Client: The target is a bacterial DUF2241 domain-containing protein.

Target sequence: MPGETDLARMLATLDVVQRPGRFAFVTGEWPTLAADAAATIHEDEGPTYVVTTEQADAAGAPVDFEAAWLTLTVHSALEAVGLTAAFSAVLGEAGIPCNVLAGYHHDHLLVPADRADEAVSVLRSLAG

Starting minibinder: SIRELERRYRALRRELEALYEEYGGSAEELYERKLAALDREFEAYERSGDEDLLEAVVRRAKVYVRIMEIVAEAAQ

Structure prediction before any mutation:
């Protein structure tokens, strides 16, 4: 089966959904965040929590980057090649920072909250 | 200069078309969408004479060539 067909089909059908709210990346010992974080990454320096800005504020955690959470609706295979390169290329051309979280079912992108509408438009251009 | 940008645009568009002809296969619709989008954007430049629009379409053509190179590589 040609790998080109799978990637081309994923790009042709790609759409984007924005999760409500604003999100932050925080690190350190935040017991109230650990249970409810939308994502957690365990790093040698300590955990990274991805939480809403409301959660961070309630915990007293500093917020210095406010993000919009975008989810790519395509169900990419774990062995798929090129999808990350493709969406990184279009966001890079637009000068939009992109923080990728690979979920079991979907790729998720955290972009600056004030660039969310532009990022959605740019990502949808992959299908166009 | 405008002449240099136009020449570069035409070279990038030819490169995208060559990728389409060599590697199109089941990606044919995606290549066609990209070529059509570039044609619309270049026409908007031609109508206005706005050099900023020309710079933008050159930049987009570079990205489209890169995207479709990625698609072609994934097929191999």
């Amino acid at each position: 089966m040609p790998g080109e067909t799978d990637l081309a089909r994923m790009l042709a059908t790609l759409d984007v959904v924005q999760r409500p709210g604003r999100f932050a990346f925080v690190t350190g010992e935040w017991p109230t965040l650990a249970a409810d974080a939308a994502a957690t990454i365990h790093e040698d320096e300590g955990p990274t929590y991805v939480v809403t800005t409301e959660q961070a504020d309630a915990a007293g955690a500093p917020v210095d980057f406010e993000a919009a959470w975008l989810t790519l609706t395509v169900h990419s295979a774990l062995e798929a090649v090129g999808l990350t390169a493709a969406f990184s290329a279009v966001l890079g051309e637009a000068g939009i920072p992109c923080n990728v979280l690979a979920g079991y079912h979907h790729d998720h992108l955290l972009v600056p909250a004030d660039r969310a509408d532009e990022a959605v438009s740019v990502l949808r251009s992959l299908a166009g | 200069s405008i002449r240099e940008l136009e020449r570069r645009y035409r070279a990038l568009r030819r490169e995208l078309e060559a990728l389409y002809e060599e590697y199109g296969g089941s990606a044919e619709e995606l290549y066609e969408r990209k070529l059509a989008a570039l044609d619309r954007e270049f026409e908007a430049y031609e109508r206005s004479g706005d050099e900023d629009l020309l710079e933008a379409v050159v930049r987009r053509a570079k990205v489209y060539v890169r995207i479709m190179e990625i698609v072609a590589e994934a097929a191999q």

Consultant: Every structure and binding outcome here is computed rather than measured.

Client: What do Tyr23Trp and Ala74Ile do to the binder?

Consultant: The modelled interaction gets weaker, so the starting design stays. Binder Ala74 rests against target Leu7, while Tyr23 has no stable partner. The variant cannot be placed reliably on the target. A branched isoleucine may fit poorly beside target Leu7, but either substitution could be responsible.

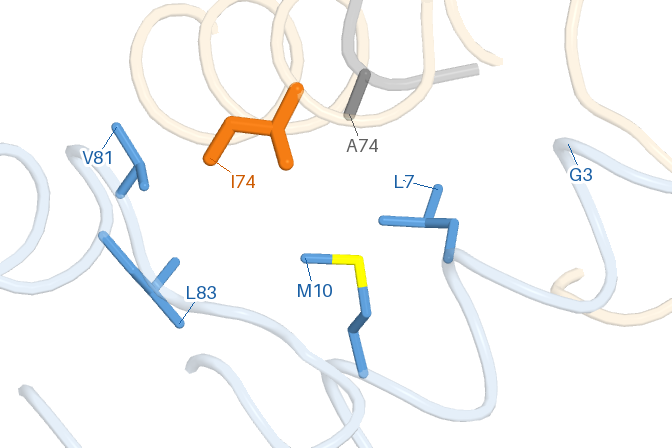
Ala74Ile near target Leu7, Met10, Val81 and Leu83, with the old side chain gray, the new one orange and target residues blue. Dashes in these pictures mark polar contacts in a single prediction; the text follows the consensus of the predictions, so the two can differ.

Client: How about Ala27Pro, Arg33Asn and Val63Ala?

Consultant: Predicted affinity falls, and the set is dropped. Binder Arg33 normally hydrogen-bonds to the backbone of target Ala12 and Ala127, Val63 packs against target Val90 and Glu93, and Ala27 grazes the target from a loop. No dependable binding mode remains. The shorter side chains may fail to reach their partners, and proline could distort the loop.

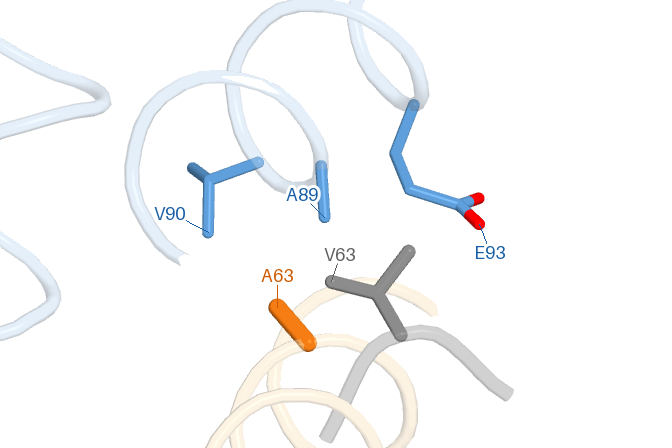
Val63Ala beside target Ala89, Val90 and Glu93.

Client: What happens with Lys34Tyr, Tyr64Arg and Ala74Leu?

Consultant: This variant is expected to be a stronger binder and becomes the current lead. Binder Lys34 bonded to the backbone of target Ser125, Leu126 and Gly128. Tyrosine keeps the Leu126 bond and adds packing against Leu126 and Gly128, so its ring and hydroxyl plausibly suit this end of the target chain. Binder Arg64 reaches the backbone of target Ser125, where the old tyrosine had no steady contact, while Leu74 only brushes target Leu7. No single substitution can take the credit.

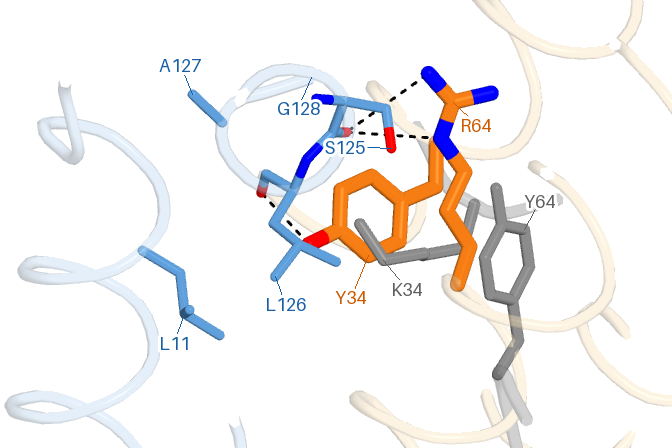
Lys34Tyr and Tyr64Arg with target Leu11 and Ser125 through Gly128.

Client: And Leu30Gln, Arg33Lys and Arg64Leu?

Consultant: Together they are predicted to be strongly deleterious. In the current lead, binder Leu30 sits against target Ala8 and Leu11, while Arg33 and Arg64 bond to the target backbone at Ala127 and Ser125, respectively. The variant's placement is uncertain, but it probably suffers from a polar amide on a nonpolar patch and fewer hydrogen-bond donors at the arginine positions.

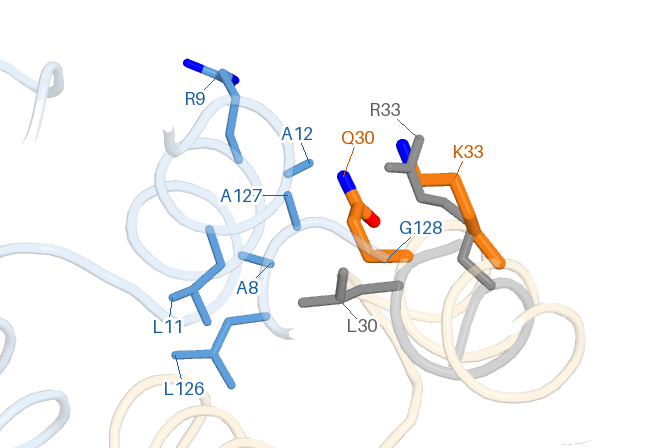
Leu30Gln and Arg33Lys overlaid on the earlier design's pose, near target Ala8, Leu11, Ala12 and Ala127.

Client: What about Tyr20Arg with Ser26Glu?

Consultant: Predicted affinity rises, and both carry forward. The substituted residues' contacts don't explain it: binder position 20 has no steady partner before or after, and Glu26 lies near the like-charged target Asp6, whereas serine skimmed target Glu4 and Thr5. The effect may be indirect, since the binder shifts. Its Arg33 regains the backbone bond to target Ala12, although its Arg60 lets go of target Ser121 and Ser125.

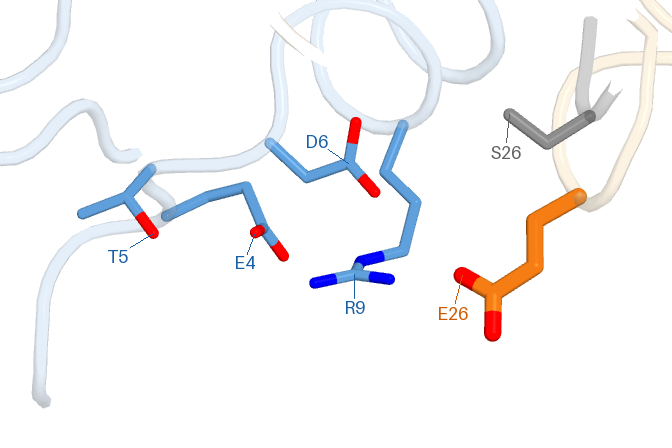
Ser26Glu near target Glu4, Thr5, Asp6 and Arg9.

Client: How do Ala27Phe, Arg64Ile and Leu74Gln fare?

Consultant: The modelled interaction gets much weaker. Binder Phe27 gains packing against target Leu7 and Ala8, but Gln74 keeps only target Val81, where leucine also covered Leu7. Binder Ile64 makes only glancing contact. The binder moves and its Arg33 loses both backbone bonds, so the added aromatic contact may come at the expense of better ones.

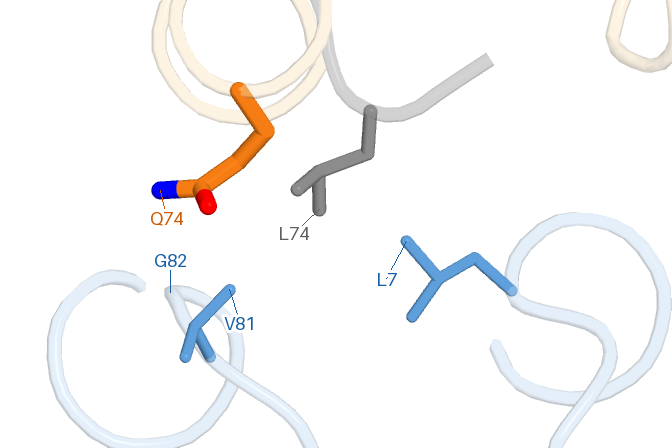
Leu74Gln beside target Leu7, Val81 and Gly82.

Client: What follows from Glu21Arg, Ala27Ser and Ile67Ala?

Consultant: The combination is predicted to be neutral, so the current lead stays. Contacts at binder positions 21 and 27 are unchanged. Position 67 gives up packing on target Ala86 for faint contact with Leu11, Val90 and Leu126. Gains elsewhere may compensate, including a bond from binder Arg64 to the backbone of target Ser125.

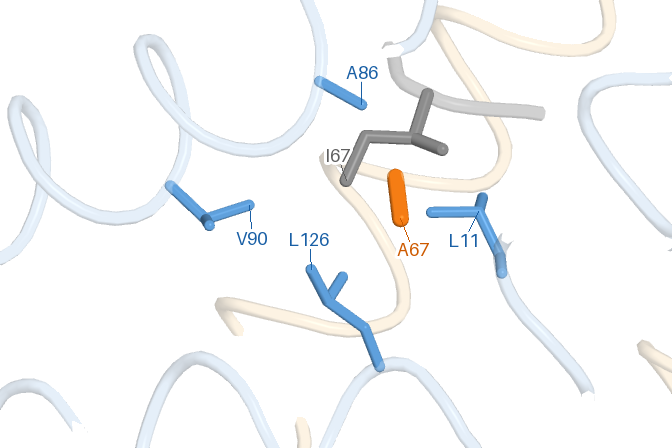
Ile67Ala among target Leu11, Ala86, Val90 and Leu126.

Client: And Arg33Leu, Ile67Met and Leu74Asn?

Consultant: These are expected to reduce affinity. In a shifted pose, binder Met67 extends beyond target Ala86 to Phe87 and Leu126. However, binder Leu33 cannot make arginine's hydrogen bonds, and Asn74 loses hold of target Leu7 and Val81. Those losses plausibly outweigh whatever methionine offers.

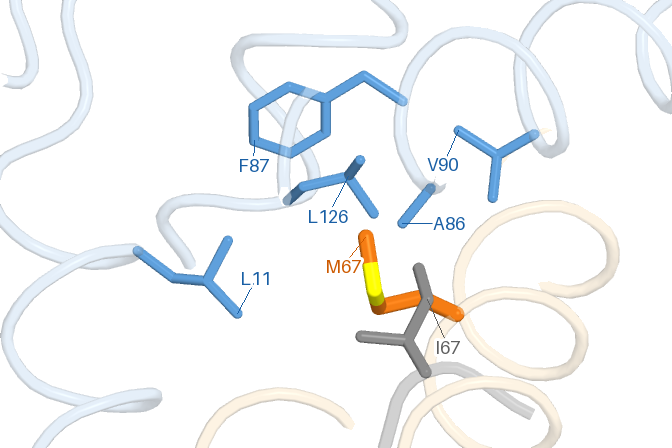
Ile67Met among target Leu11, Ala86, Phe87, Val90 and Leu126.

Client: What do Leu30Phe, Tyr34Asn and Val63Ser give?

Consultant: Predicted affinity falls sharply, with no trustworthy complex to inspect. Three packing sites change at once: binder Leu30 on target Leu11, Ala12 and Ala127, Tyr34 on target Leu126 and Gly128, and Val63 on target Ala89, Val90 and Glu93. Small, polar asparagine and serine probably cover these surfaces poorly, and phenylalanine may be the wrong shape.

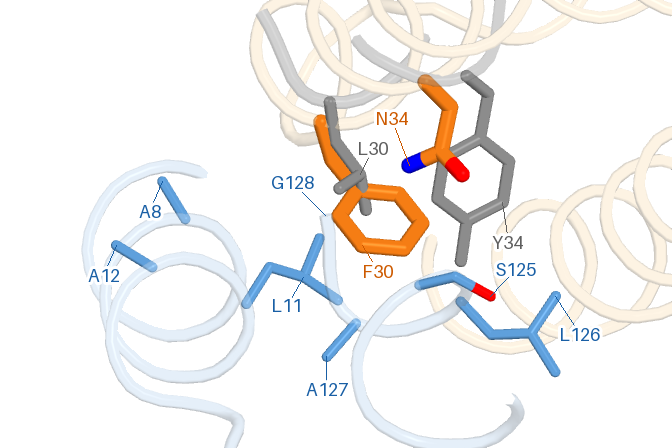
Leu30Phe and Tyr34Asn with target Ala8, Leu11, Ala12 and Ser125 through Gly128.

Client: How about Leu30Ala with Ile70Leu?

Consultant: That variant is expected to be a far weaker binder, and it finds no clear position on the target. Binder Ile70 only grazes target Leu7, Gly82 and Ala85 in the current lead, while Leu30 is well packed. Trimming Leu30 is therefore the likelier cause, though the two are not separated.

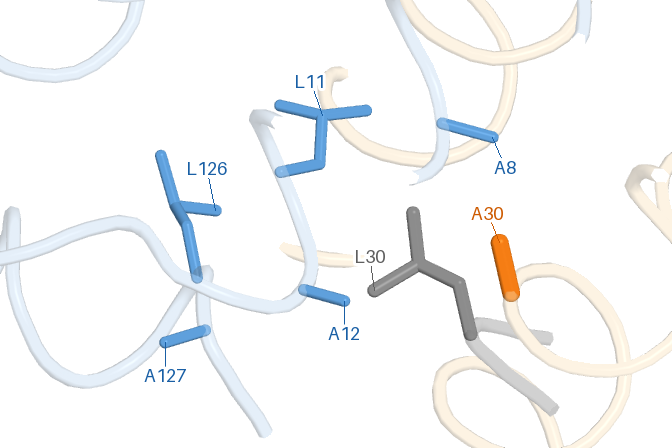
Leu30Ala facing target Ala8, Leu11, Ala12, Leu126 and Ala127.

Client: And Leu30Thr, Val63Lys and Leu74Trp?

Consultant: They are expected to reduce affinity greatly, and the binding geometry is unresolved. Judging from the old contacts, threonine offers target Leu11 less nonpolar surface, lysine brings a charge against target Val90 despite Glu93 nearby, and tryptophan may crowd target Leu7 and Val81.

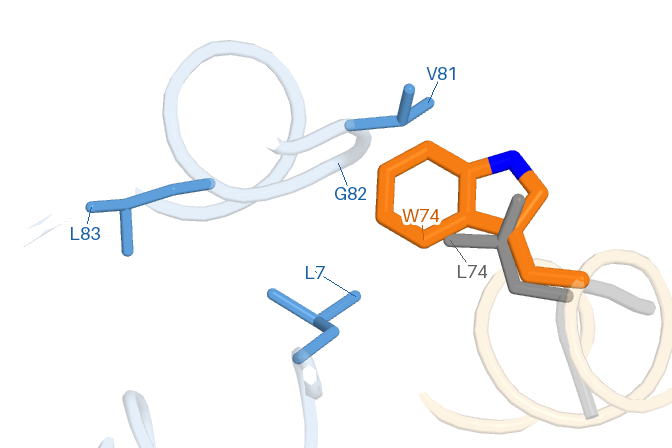
Leu74Trp overlaid on the earlier design's pose, beside target Leu7, Val81, Gly82 and Leu83.

Client: What happens with Ala37Tyr and Arg64Tyr?

Consultant: Predicted affinity is about unchanged, and neither is kept. Binder position 37 loses its light touch on target Gly128. Binder Tyr64 packs against target Ser125 and bonds to its backbone, where arginine was only brushing it, but Arg33 loses its bond to target Ala12. The gains and losses may cancel.

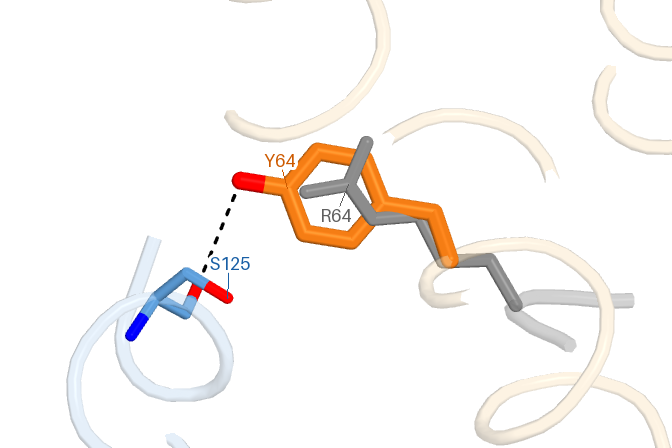
Arg64Tyr next to target Ser125.

Client: How do Leu30Phe, Arg59Leu and Val71Met fare?

Consultant: This set is predicted to be deleterious. Binder Phe30 contacts target Ala8 and Leu11 but gives up Ala12 and Ala127. Binder Leu59 packs against target Glu93 and Ala94 without arginine's salt bridge to Glu93, and Met71 spreads from target Leu7 to Glu4 and Ala8. A poorer fit at binder position 30 would agree with the earlier variants, though it isn't isolated.

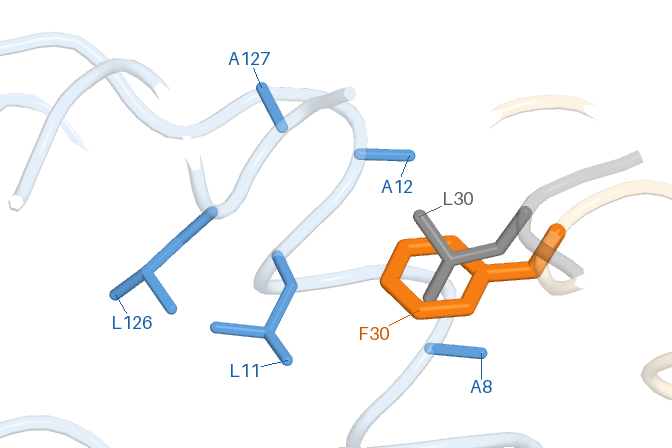
Leu30Phe facing target Ala8, Leu11, Ala12, Leu126 and Ala127.

Client: What about Arg33Trp, Arg59Tyr and Val63Ser?

Consultant: The modelled interaction gets far weaker, leaving no convincing arrangement. The substitutions remove the binder side chains that bond to the backbone of target Ala12 and Ala127, pair with target Glu93 and cover target Val90. Any of these losses could contribute.

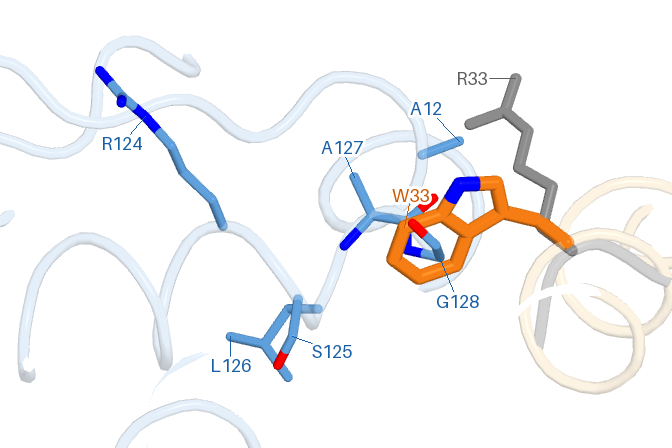
Arg33Trp overlaid on the earlier design's pose, near target Ala12 and Arg124 through Gly128.

Client: And Lys62Arg, Ile67Met and Leu74Met?

Consultant: These are expected to enhance affinity, making this the current lead. The pose shifts, and binder Met67 touches target Leu11, Ala86, Val90 and Leu126, where isoleucine packed only against Ala86. A long, flexible, nonpolar side chain seems suited to this surface between target helices. Binder Met74 trades target Leu7 for Leu83 while keeping Val81, and Arg62 just reaches target Glu93, which lysine did not. Met67 also appeared in a variant predicted to be weaker, so its companions matter.

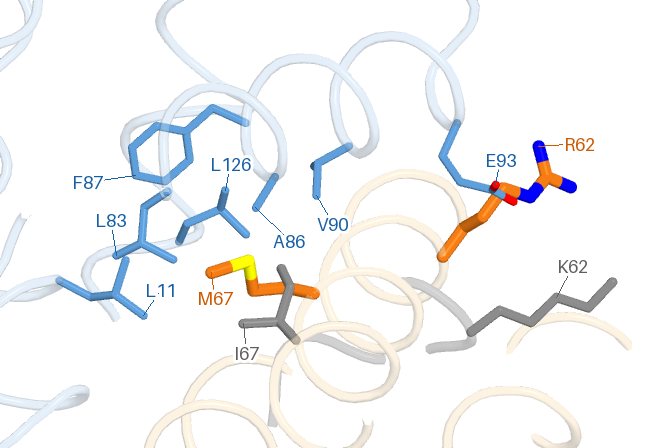
Ile67Met and Lys62Arg with target Leu11, Ala86, Phe87, Val90, Glu93 and Leu126.

Client: What do Arg60Gln and Met67Asp give?

Consultant: Predicted affinity falls steeply, and the binder has no well-defined placement. Aspartate would put a charge on the nonpolar surface that methionine covers, probably at a high cost in lost hydration. Replacing binder Arg60 also risks its hydrogen bond to target Ser121 and its packing against Ser125.

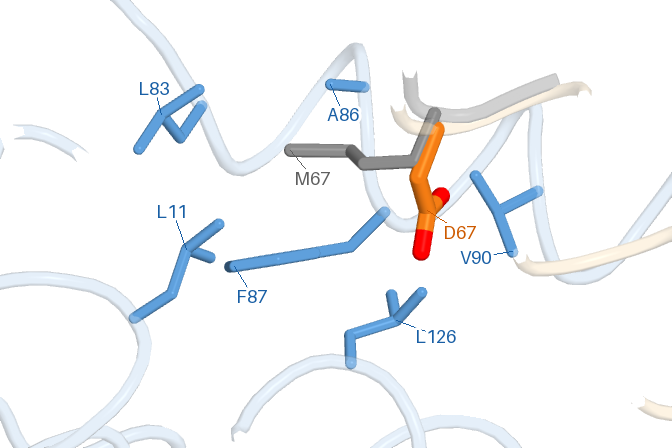
Met67Asp overlaid on the earlier design's pose, among target Leu11, Ala86, Phe87, Val90 and Leu126.

Client: How about Ala27Ser, Arg59Met and Met74Leu?

Consultant: The modelled interaction gets stronger, and all three are kept. The contacts offer little explanation. Binder Met59 stays against target Ala94 but loses arginine's salt bridge to Glu118. Binder Leu74 merely skims target Val81, where methionine packed against Val81 and Leu83, and position 27 still has no stable partner. Binder Glu26 is no longer close to target Glu4, which may relieve some repulsion.

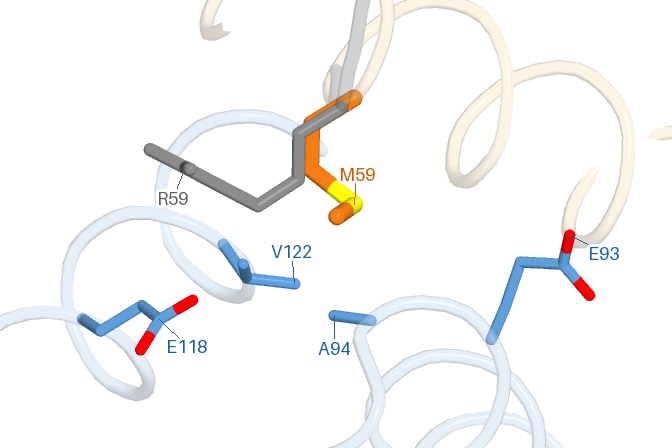
Arg59Met near target Glu93, Ala94, Glu118 and Val122.

Client: Which design comes out best overall?

Consultant: That last variant, which is expected to be a far stronger binder than the start. It carries Tyr20Arg, Ser26Glu, Ala27Ser, Lys34Tyr, Arg59Met, Lys62Arg, Tyr64Arg, Ile67Met and Ala74Leu.

Final sequence: SIRELERRYRALRRELEALREEYGGESEELYERYLAALDREFEAYERSGDEDLLEAVVMRARVRVRMMEIVAELAQ

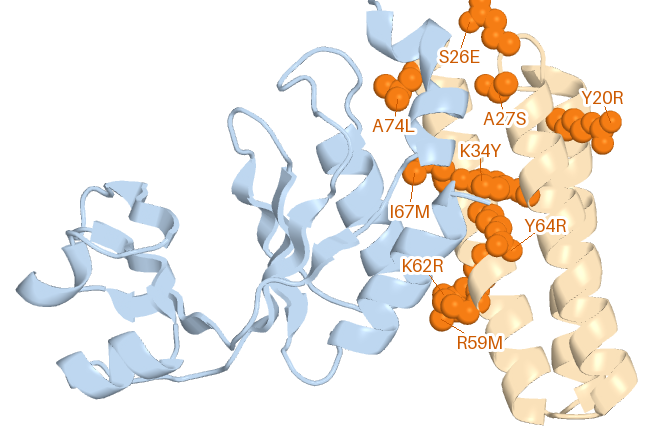
The final complex, with the target pale blue, the binder pale orange and side chains that differ from the start as orange spheres.

Client: So what does this target want from a binder?

Consultant: The predictions favor a nonpolar center with hydrogen bonds around its edge, although every substitution came with others, so individual preferences are inferred.

On the binder's second helix, they favor Leu30 against target Ala8 and Leu11, Arg33 beside target Gly128, and Tyr34 both packing against target Leu126 and bonding to its backbone. On the third helix, they favor Val63 against target Val90 and Val122, and Met67 across target Ala86, Phe87, Val90 and Leu126. Binder Met59, Ile70 and Val71 extend that packing, with leucine or methionine at position 74. Around the edge, binder Arg62 forms a salt bridge with target Glu93, Arg66 lies against target Val90 and Glu93, and Arg60 and Arg64 engage target Ser125.

The predictions argue against aspartate at binder position 67 and polar amides at 74. Most consistently, they argue against replacing binder Leu30, Arg33 or Val63, since every variant that does so has lower predicted affinity.